Engineer: How does a nanobody grip a largely helical surface crowded with acids, arginines and amides, with few hydrophobic side chains to cover? The target is a bacterial carboxymuconolactone decarboxylase-like domain-containing protein.

Target: MTESKKSGVDVRRQVMGDAFVDRALGNATEFTQPLQDFVNEHAWGGVWNREGLPLKTRSLITLAALTALKCPQELKGHVRGALNNGCTVDEIREALLHCAVYAGVPAAIDAFRAAQEVIDSYEKS

Starting nanobody: QVQLQESGGGLVQAGGSLRLSCAASGSTISDKGAGWYRQAPGKQREFVAISNGVKPYYAGSVKGRFTISRDNAKNTVYLQMNSLEPEDTAVYYCNVYEGELEYWGQGTQVTVSA

This is the structural model for those sequences.
Amino acid sequence: MTESKKSGVDVRRQVMGDAFVDRALGNATEFTQPLQDFVNEHAWGGVWNREGLPLKTRSLITLAALTALKCPQELKGHVRGALNNGCTVDEIREALLHCAVYAGVPAAIDAFRAAQEVIDSYEKS
Amino acid sequence: QVQLQESGGGLVQAGGSLRLSCAASGSTISDKGAGWYRQAPGKQREFVAISNGVKPYYAGSVKGRFTISRDNAKNTVYLQMNSLEPEDTAVYYCNVYEGELEYWGQGTQVTVSA
Repeated sequence: MTESKKSGVDVRRQVMGDAFVDRALGNATEFTQPLQDFVNEHAWGGVWNREGLPLKTRSLITLAALTALKCPQELKGHVRGALNNGCTVDEIREALLHCAVYAGVPAAIDAFRAAQEVIDSYEKS
Repeated sequence: QVQLQESGGGLVQAGGSLRLSCAASGSTISDKGAGWYRQAPGKQREFVAISNGVKPYYAGSVKGRFTISRDNAKNTVYLQMNSLEPEDTAVYYCNVYEGELEYWGQGTQVTVSA
């Protein structure tokens, strides 16, 4: 039986993992709840839920964008997401190395450092 | 710091209902995320529900059947489980989030017989 479109929160859990989503949703306050609603609906429900690219490809694109934006905390979550989606460590390395050319070496160094932390903990779990 | 005690589990026939309670002590939970996970024998612990006091979220498998709620005066979170199925048989764990810290209870057994 073919399942229809998942909710944005369901896709978010599939990609980012339950622990990540629980912290994001559980720590939300009245002030931050609208941002969580926006992210769940538009990022996860609107874009990640589309069939035009595999989830692993979307993860690699996301890593590149976060590297360029210099967002290492958000990058850490998405490295875990990439691994969950079947990206290999080699694929993640190549995506971040590619960013050194186009987003600059300092941004790539920060991204590699953040990714290494996640890769180390991921293999131990 | 936060200590959690689940209660309300037991044996129930399919189609029945149970209400689980999670009493917190050591800190108030009114401003914290609180939720429920479950673990069936031989399976990974899986998400059931979470409440942040603003909006609840549910796993797809329980949506429409289970309801998470709070009583801040009693510092307690509840899980109302309706239309129970044998597949809901598991140990149910309460958890609470405070920033990056998470606290877990010891679990309460729910068994749903056919």

Analyst: It has to find partners for the polar groups it buries. Every structure here is a prediction, and every outcome rests on computed interface scores rather than measurement. Numbering runs sequentially along each chain, without an antibody scheme.

Engineer: Mutations are always in the binder, and the parent is the best design so far. What about Gly33Ser/Tyr57Trp?

Analyst: Gly33, in CDR1, hydrogen-bonds backbone to backbone with target Gly26. Tyr57, in CDR2, rests on target Val9 and Leu25 and hydrogen-bonds to Gln33. The mutant scores far below the parent, with no reliable placement. Either larger residue might crowd the interface.

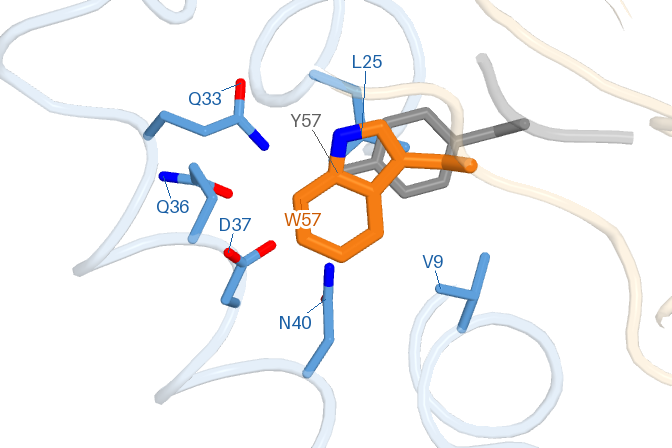
Tyr57Trp near target Val9, Leu25 and Gln33, with the old side chain gray, the new orange and the target blue. The close-ups each come from a single predicted structure, whose polar contacts are dashed; the text counts only contacts that most of the models share.

Engineer: And Tyr57Lys?

Analyst: This removes the same ring from target Val9 and Leu25, and scores far below the parent. No dependable pose emerges. A charged amine probably suits that nonpolar patch poorly.

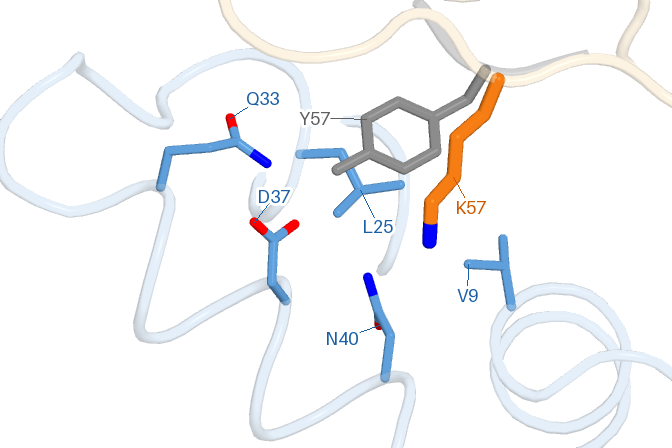
Tyr57Lys laid onto the parent's pose, near target Val9, Leu25 and Gln33.

Engineer: What does Tyr97Arg do?

Analyst: Tyr97, in CDR3, lies against target Asp22 and Arg23, hydrogen-bonding to the former. The mutant scores level with the parent. Arginine touches Asp22 without a salt bridge, so the tyrosine's hydrogen bond seems dispensable.

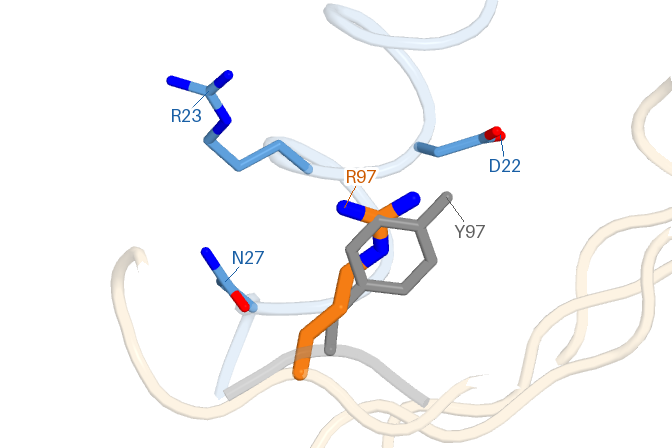
Tyr97Arg beside target Asp22, Arg23 and Asn27.

Engineer: How about Asn52Leu/Gly99Thr?

Analyst: Asn52, in CDR2, covers target Gly26 and hydrogen-bonds to Gln33 and the Leu25 backbone. Gly99's backbone, in CDR3, bonds to target Asn27. The pair scores far below the parent and cannot be placed with confidence. Leucine lacks the amide for those bonds, though threonine may also cost something.

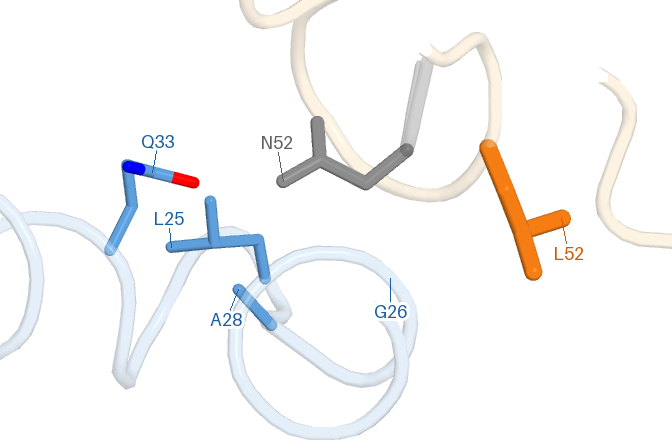
Asn52Leu near target Leu25, Gly26 and Gln33.

Engineer: And Tyr97Leu?

Analyst: Again the ring leaves target Asp22 and Arg23. This mutant scores above the parent and replaces it. Leucine lies against Asp22 and Gly26, while binder Tyr37 gains a hydrogen bond to Arg13 and Tyr57 one to Asp37. A branched aliphatic group may fit better over the space that glycine leaves on the helix.

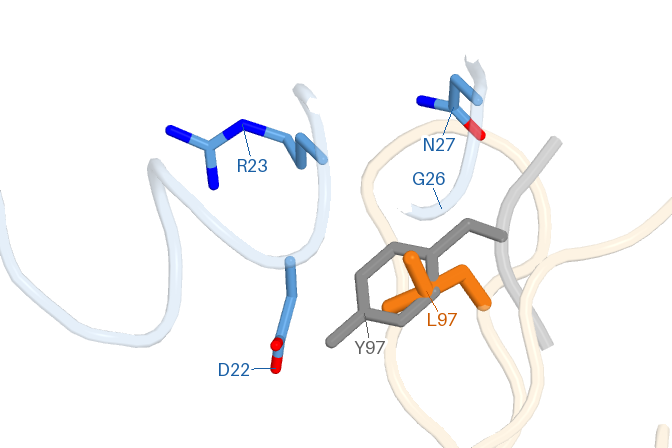
Tyr97Leu beside target Asp22, Arg23 and Gly26.

Engineer: With Leu97 in place, what about Ile50Phe/Tyr57Gln?

Analyst: Ile50, in CDR2, touches target Asp22; Tyr57 now contacts Leu25 and bonds to Gln33 and Asp37. The result scores below the parent. Phenylalanine reaches Asp22, Leu25 and Gly26, glutamine keeps only Leu25, and binder Gly33 and Asn52 lose their Gly26 contacts. The new ring may wedge the surfaces apart, but either mutation could be responsible.

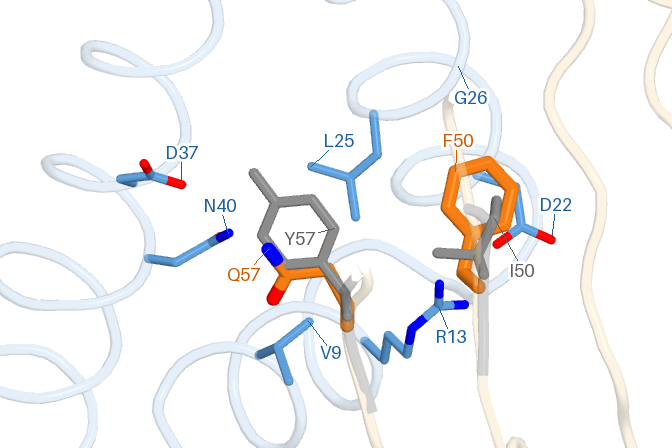
Ile50Phe/Tyr57Gln near target Asp22, Leu25, Gly26 and Asp37.

Engineer: And Ile50Val?

Analyst: This trims one carbon from the side chain against target Asp22. It scores far below the parent, with no trustworthy pose. Isoleucine's reach may be needed to fill this space.

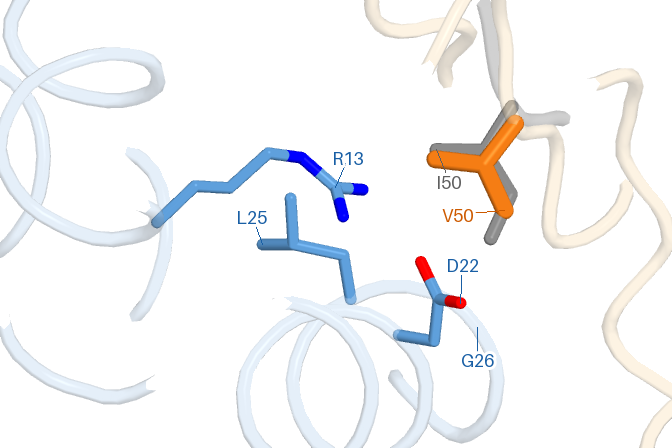
Ile50Val near target Asp22, Leu25 and Gly26.

Engineer: What happens with Leu97Phe/Gly99Tyr?

Analyst: Leu97 covers target Asp22 and Gly26, while Gly99 only grazes Asn27 in this parent. Together the mutations score far below it. Phenylalanine keeps Asp22 but not Gly26, and tyrosine just brushes Arg23 and Asn27. Binder Tyr57 loses its bond to Asp37, and Gly60 its bond to Asp10. The added bulk may shift the binder.

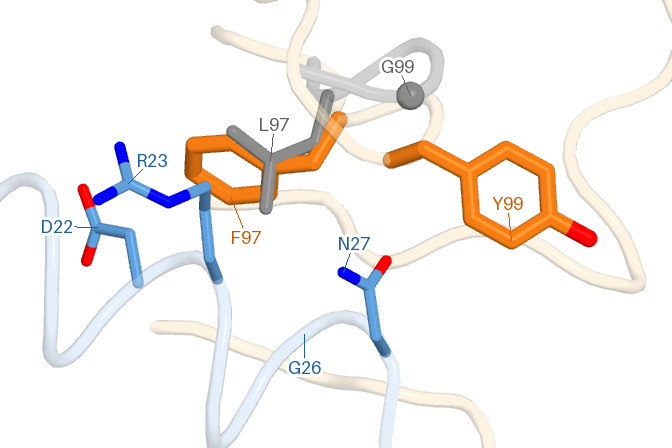
Leu97Phe/Gly99Tyr near target Asp22, Arg23, Gly26 and Asn27.

Engineer: And Lys55Arg/Tyr58His?

Analyst: In CDR2, Lys55 forms a salt bridge with target Asp37, and Tyr58 has no lasting contact. The mutant scores about even with the parent. Arginine keeps the bridge and touches Gln33, histidine stays clear, and Tyr57's bond to Asp37 goes. Either positive side chain appears to serve.

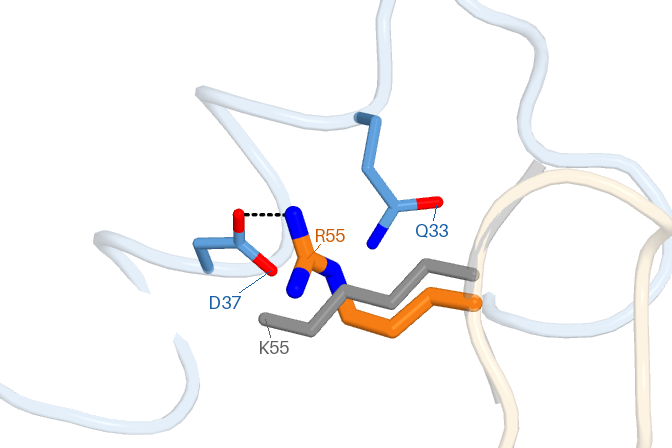
Lys55Arg beside target Gln33 and Asp37.

Engineer: What about Gly53Lys/Leu97Tyr?

Analyst: Gly53, in CDR2, makes no regular contact, and Leu97 sits on target Asp22 and Gly26. This pair scores below the parent. Lysine finds no partner, while tyrosine returns to Asp22 and Arg23 and leaves Gly26. That fits the earlier preference for leucine, although lysine's share is unknown.

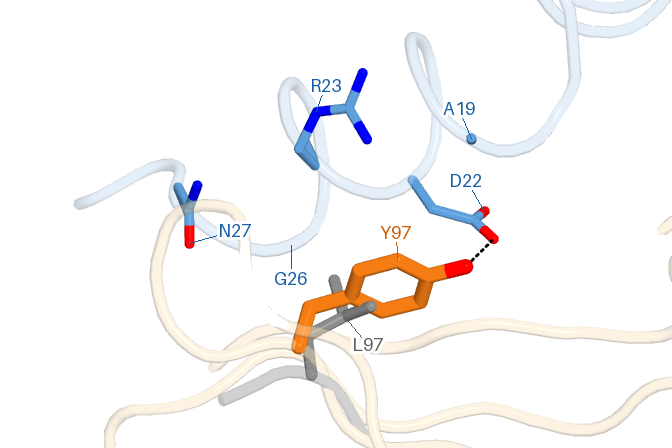
Leu97Tyr near target Asp22, Arg23 and Gly26.

Engineer: And Leu97Ala?

Analyst: This strips away most of the side chain covering target Asp22 and Gly26, and scores far below the parent. Alanine merely skims Asp22 and Asn27, and binder Gly60 loses its bond to Asp10. The position evidently needs enough bulk to reach the helix.

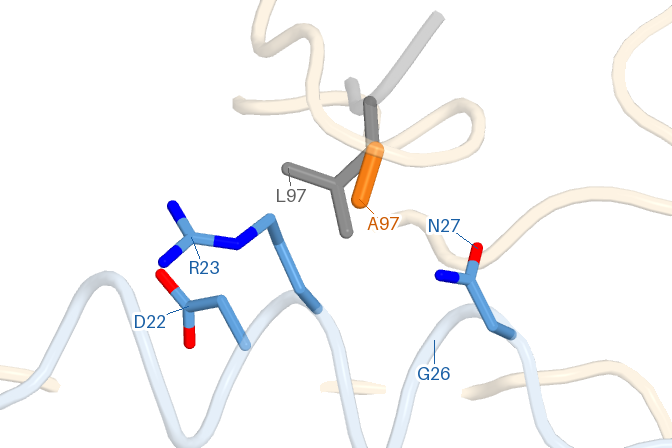
Leu97Ala near target Asp22, Gly26 and Asn27.

Engineer: How does Tyr57Val fare?

Analyst: Tyr57 meets target Leu25 and bonds to Gln33 and Asp37. The mutant scores on a par with the parent, so tyrosine stays. Valine touches Val9 and Leu25 without those bonds, suggesting that nonpolar contact matters more than the hydroxyl.

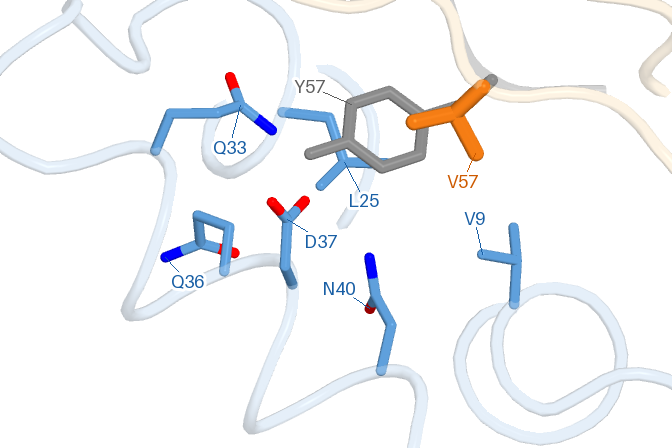
Tyr57Val near target Val9, Leu25, Gln33 and Asp37.

Engineer: And Pro56Lys/Glu102Ala?

Analyst: Pro56, in CDR2, has no persistent contact, while Glu102, in CDR3, holds its negative charge near target Asp22. The mutant scores above the parent and takes its place. Neither new residue engages the target, but binder Glu100 gains a salt bridge to Arg23. Tyr57's bond to Asp37 and Gly60's to Asp10 disappear, and Lys55 fits less closely against Asp37. Relieved repulsion is a plausible cause, though Lys56 may contribute.

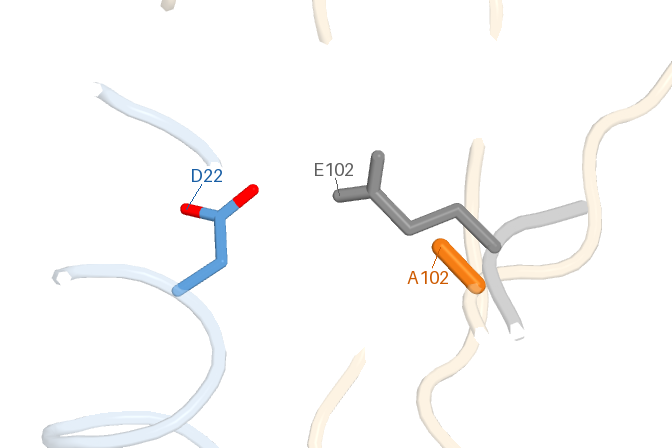
Glu102Ala near target Asp22.

Engineer: On that parent, what about Tyr57Leu/Gly99Thr?

Analyst: Tyr57 here touches target Val9 and Leu25 and bonds to Gln33; Gly99's backbone bonds to Asn27. The combination scores far below the parent. Leucine keeps only Leu25, threonine preserves the backbone bond, and some contacts appear elsewhere. These changes do not readily explain so large a drop, and neither mutation is isolated.

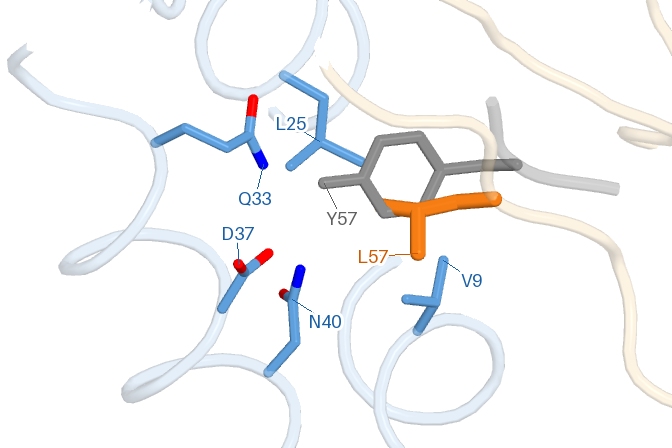
Tyr57Leu near target Val9, Leu25 and Gln33.

Engineer: And Asn95Glu/Leu97Phe?

Analyst: Asn95, in CDR3, lightly touches target Asp22, and Leu97 covers Asp22 and Gly26. The mutant scores far below the parent. Glutamate brings a like charge to Asp22, and phenylalanine again misses Gly26. Repulsion and poorer fit could both play a part.

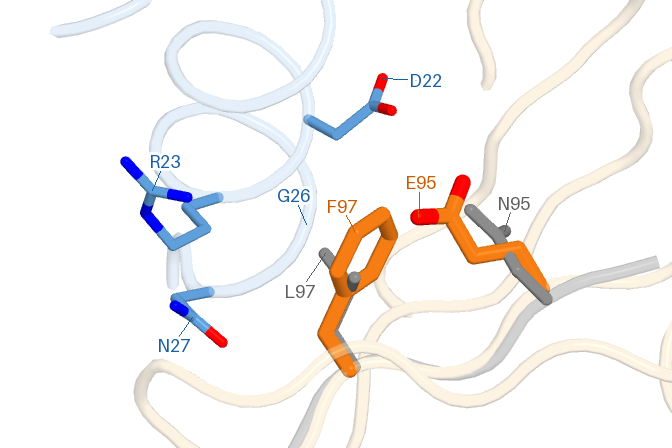
Asn95Glu/Leu97Phe near target Asp22, Arg23 and Gly26.

Engineer: What does Gly53Asn do?

Analyst: Gly53 is off the interface, and the mutant scores much the same as the parent. Asparagine makes no contact either, which probably explains the indifference.

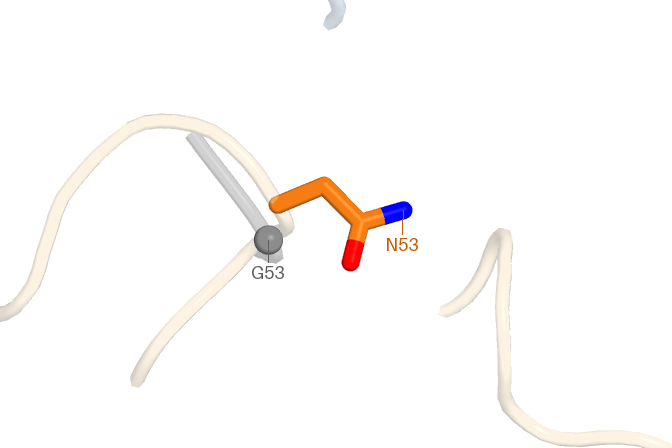
Gly53Asn, with no target residue close enough to draw.

Engineer: And Gly33Phe?

Analyst: Gly33 supplies the backbone bond to target Gly26. Phenylalanine scores far below the parent and yields no credible pose. Backbones this close probably leave no room for a ring.

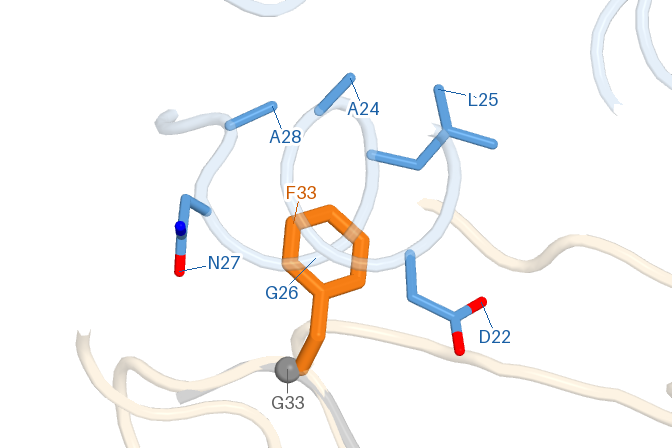
Gly33Phe laid onto the parent's pose, near target Asp22, Leu25 and Gly26.

Engineer: How about Asn52His?

Analyst: Asn52 covers target Gly26 and bonds to Gln33 and the Leu25 backbone. The mutant scores far below the parent, its placement uncertain. Histidine can hydrogen-bond, but its ring probably cannot reproduce the small amide's geometry.

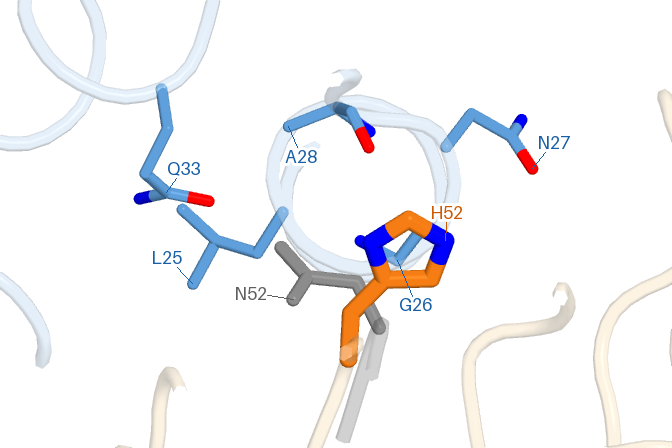
Asn52His near target Leu25, Gly26 and Gln33.

Engineer: Which design comes out best?

Analyst: The one carrying Pro56Lys/Tyr97Leu/Glu102Ala. It scores far above the start, with a moderately confident predicted interface.

Final nanobody: QVQLQESGGGLVQAGGSLRLSCAASGSTISDKGAGWYRQAPGKQREFVAISNGVKKYYAGSVKGRFTISRDNAKNTVYLQMNSLEPEDTAVYYCNVLEGELAYWGQGTQVTVSA

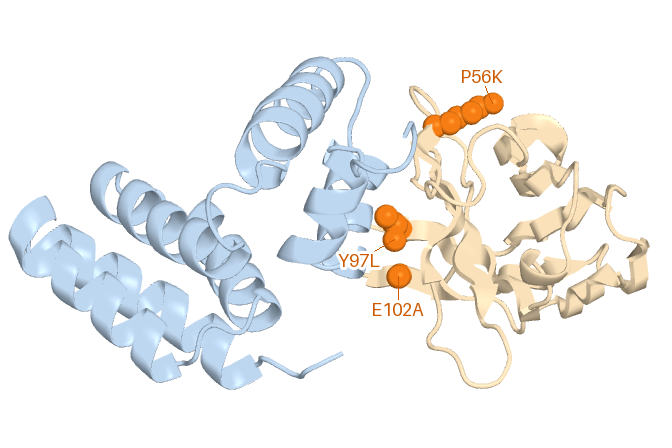
The final complex, target pale blue and binder pale orange, with the mutated side chains as orange spheres.

Engineer: So what does this target want?

Analyst: The predictions favor a close fit around target Asp22, Leu25 and Gly26: glycine at binder position 33, isoleucine at 50, asparagine at 52 and leucine at 97. They favor tyrosine or valine at 57 against Val9 and Leu25, and lysine or arginine at 55 opposite Asp37. Binder Tyr37, Phe47 and Glu100 also engage the target's charged residues, but are never varied.

They argue against shrinking positions 50 or 97, placing a ring at 33 or 52, or putting lysine at 57. Acids near Asp22 and replacements for Gly99 also look unfavorable, though that evidence comes only from paired mutations.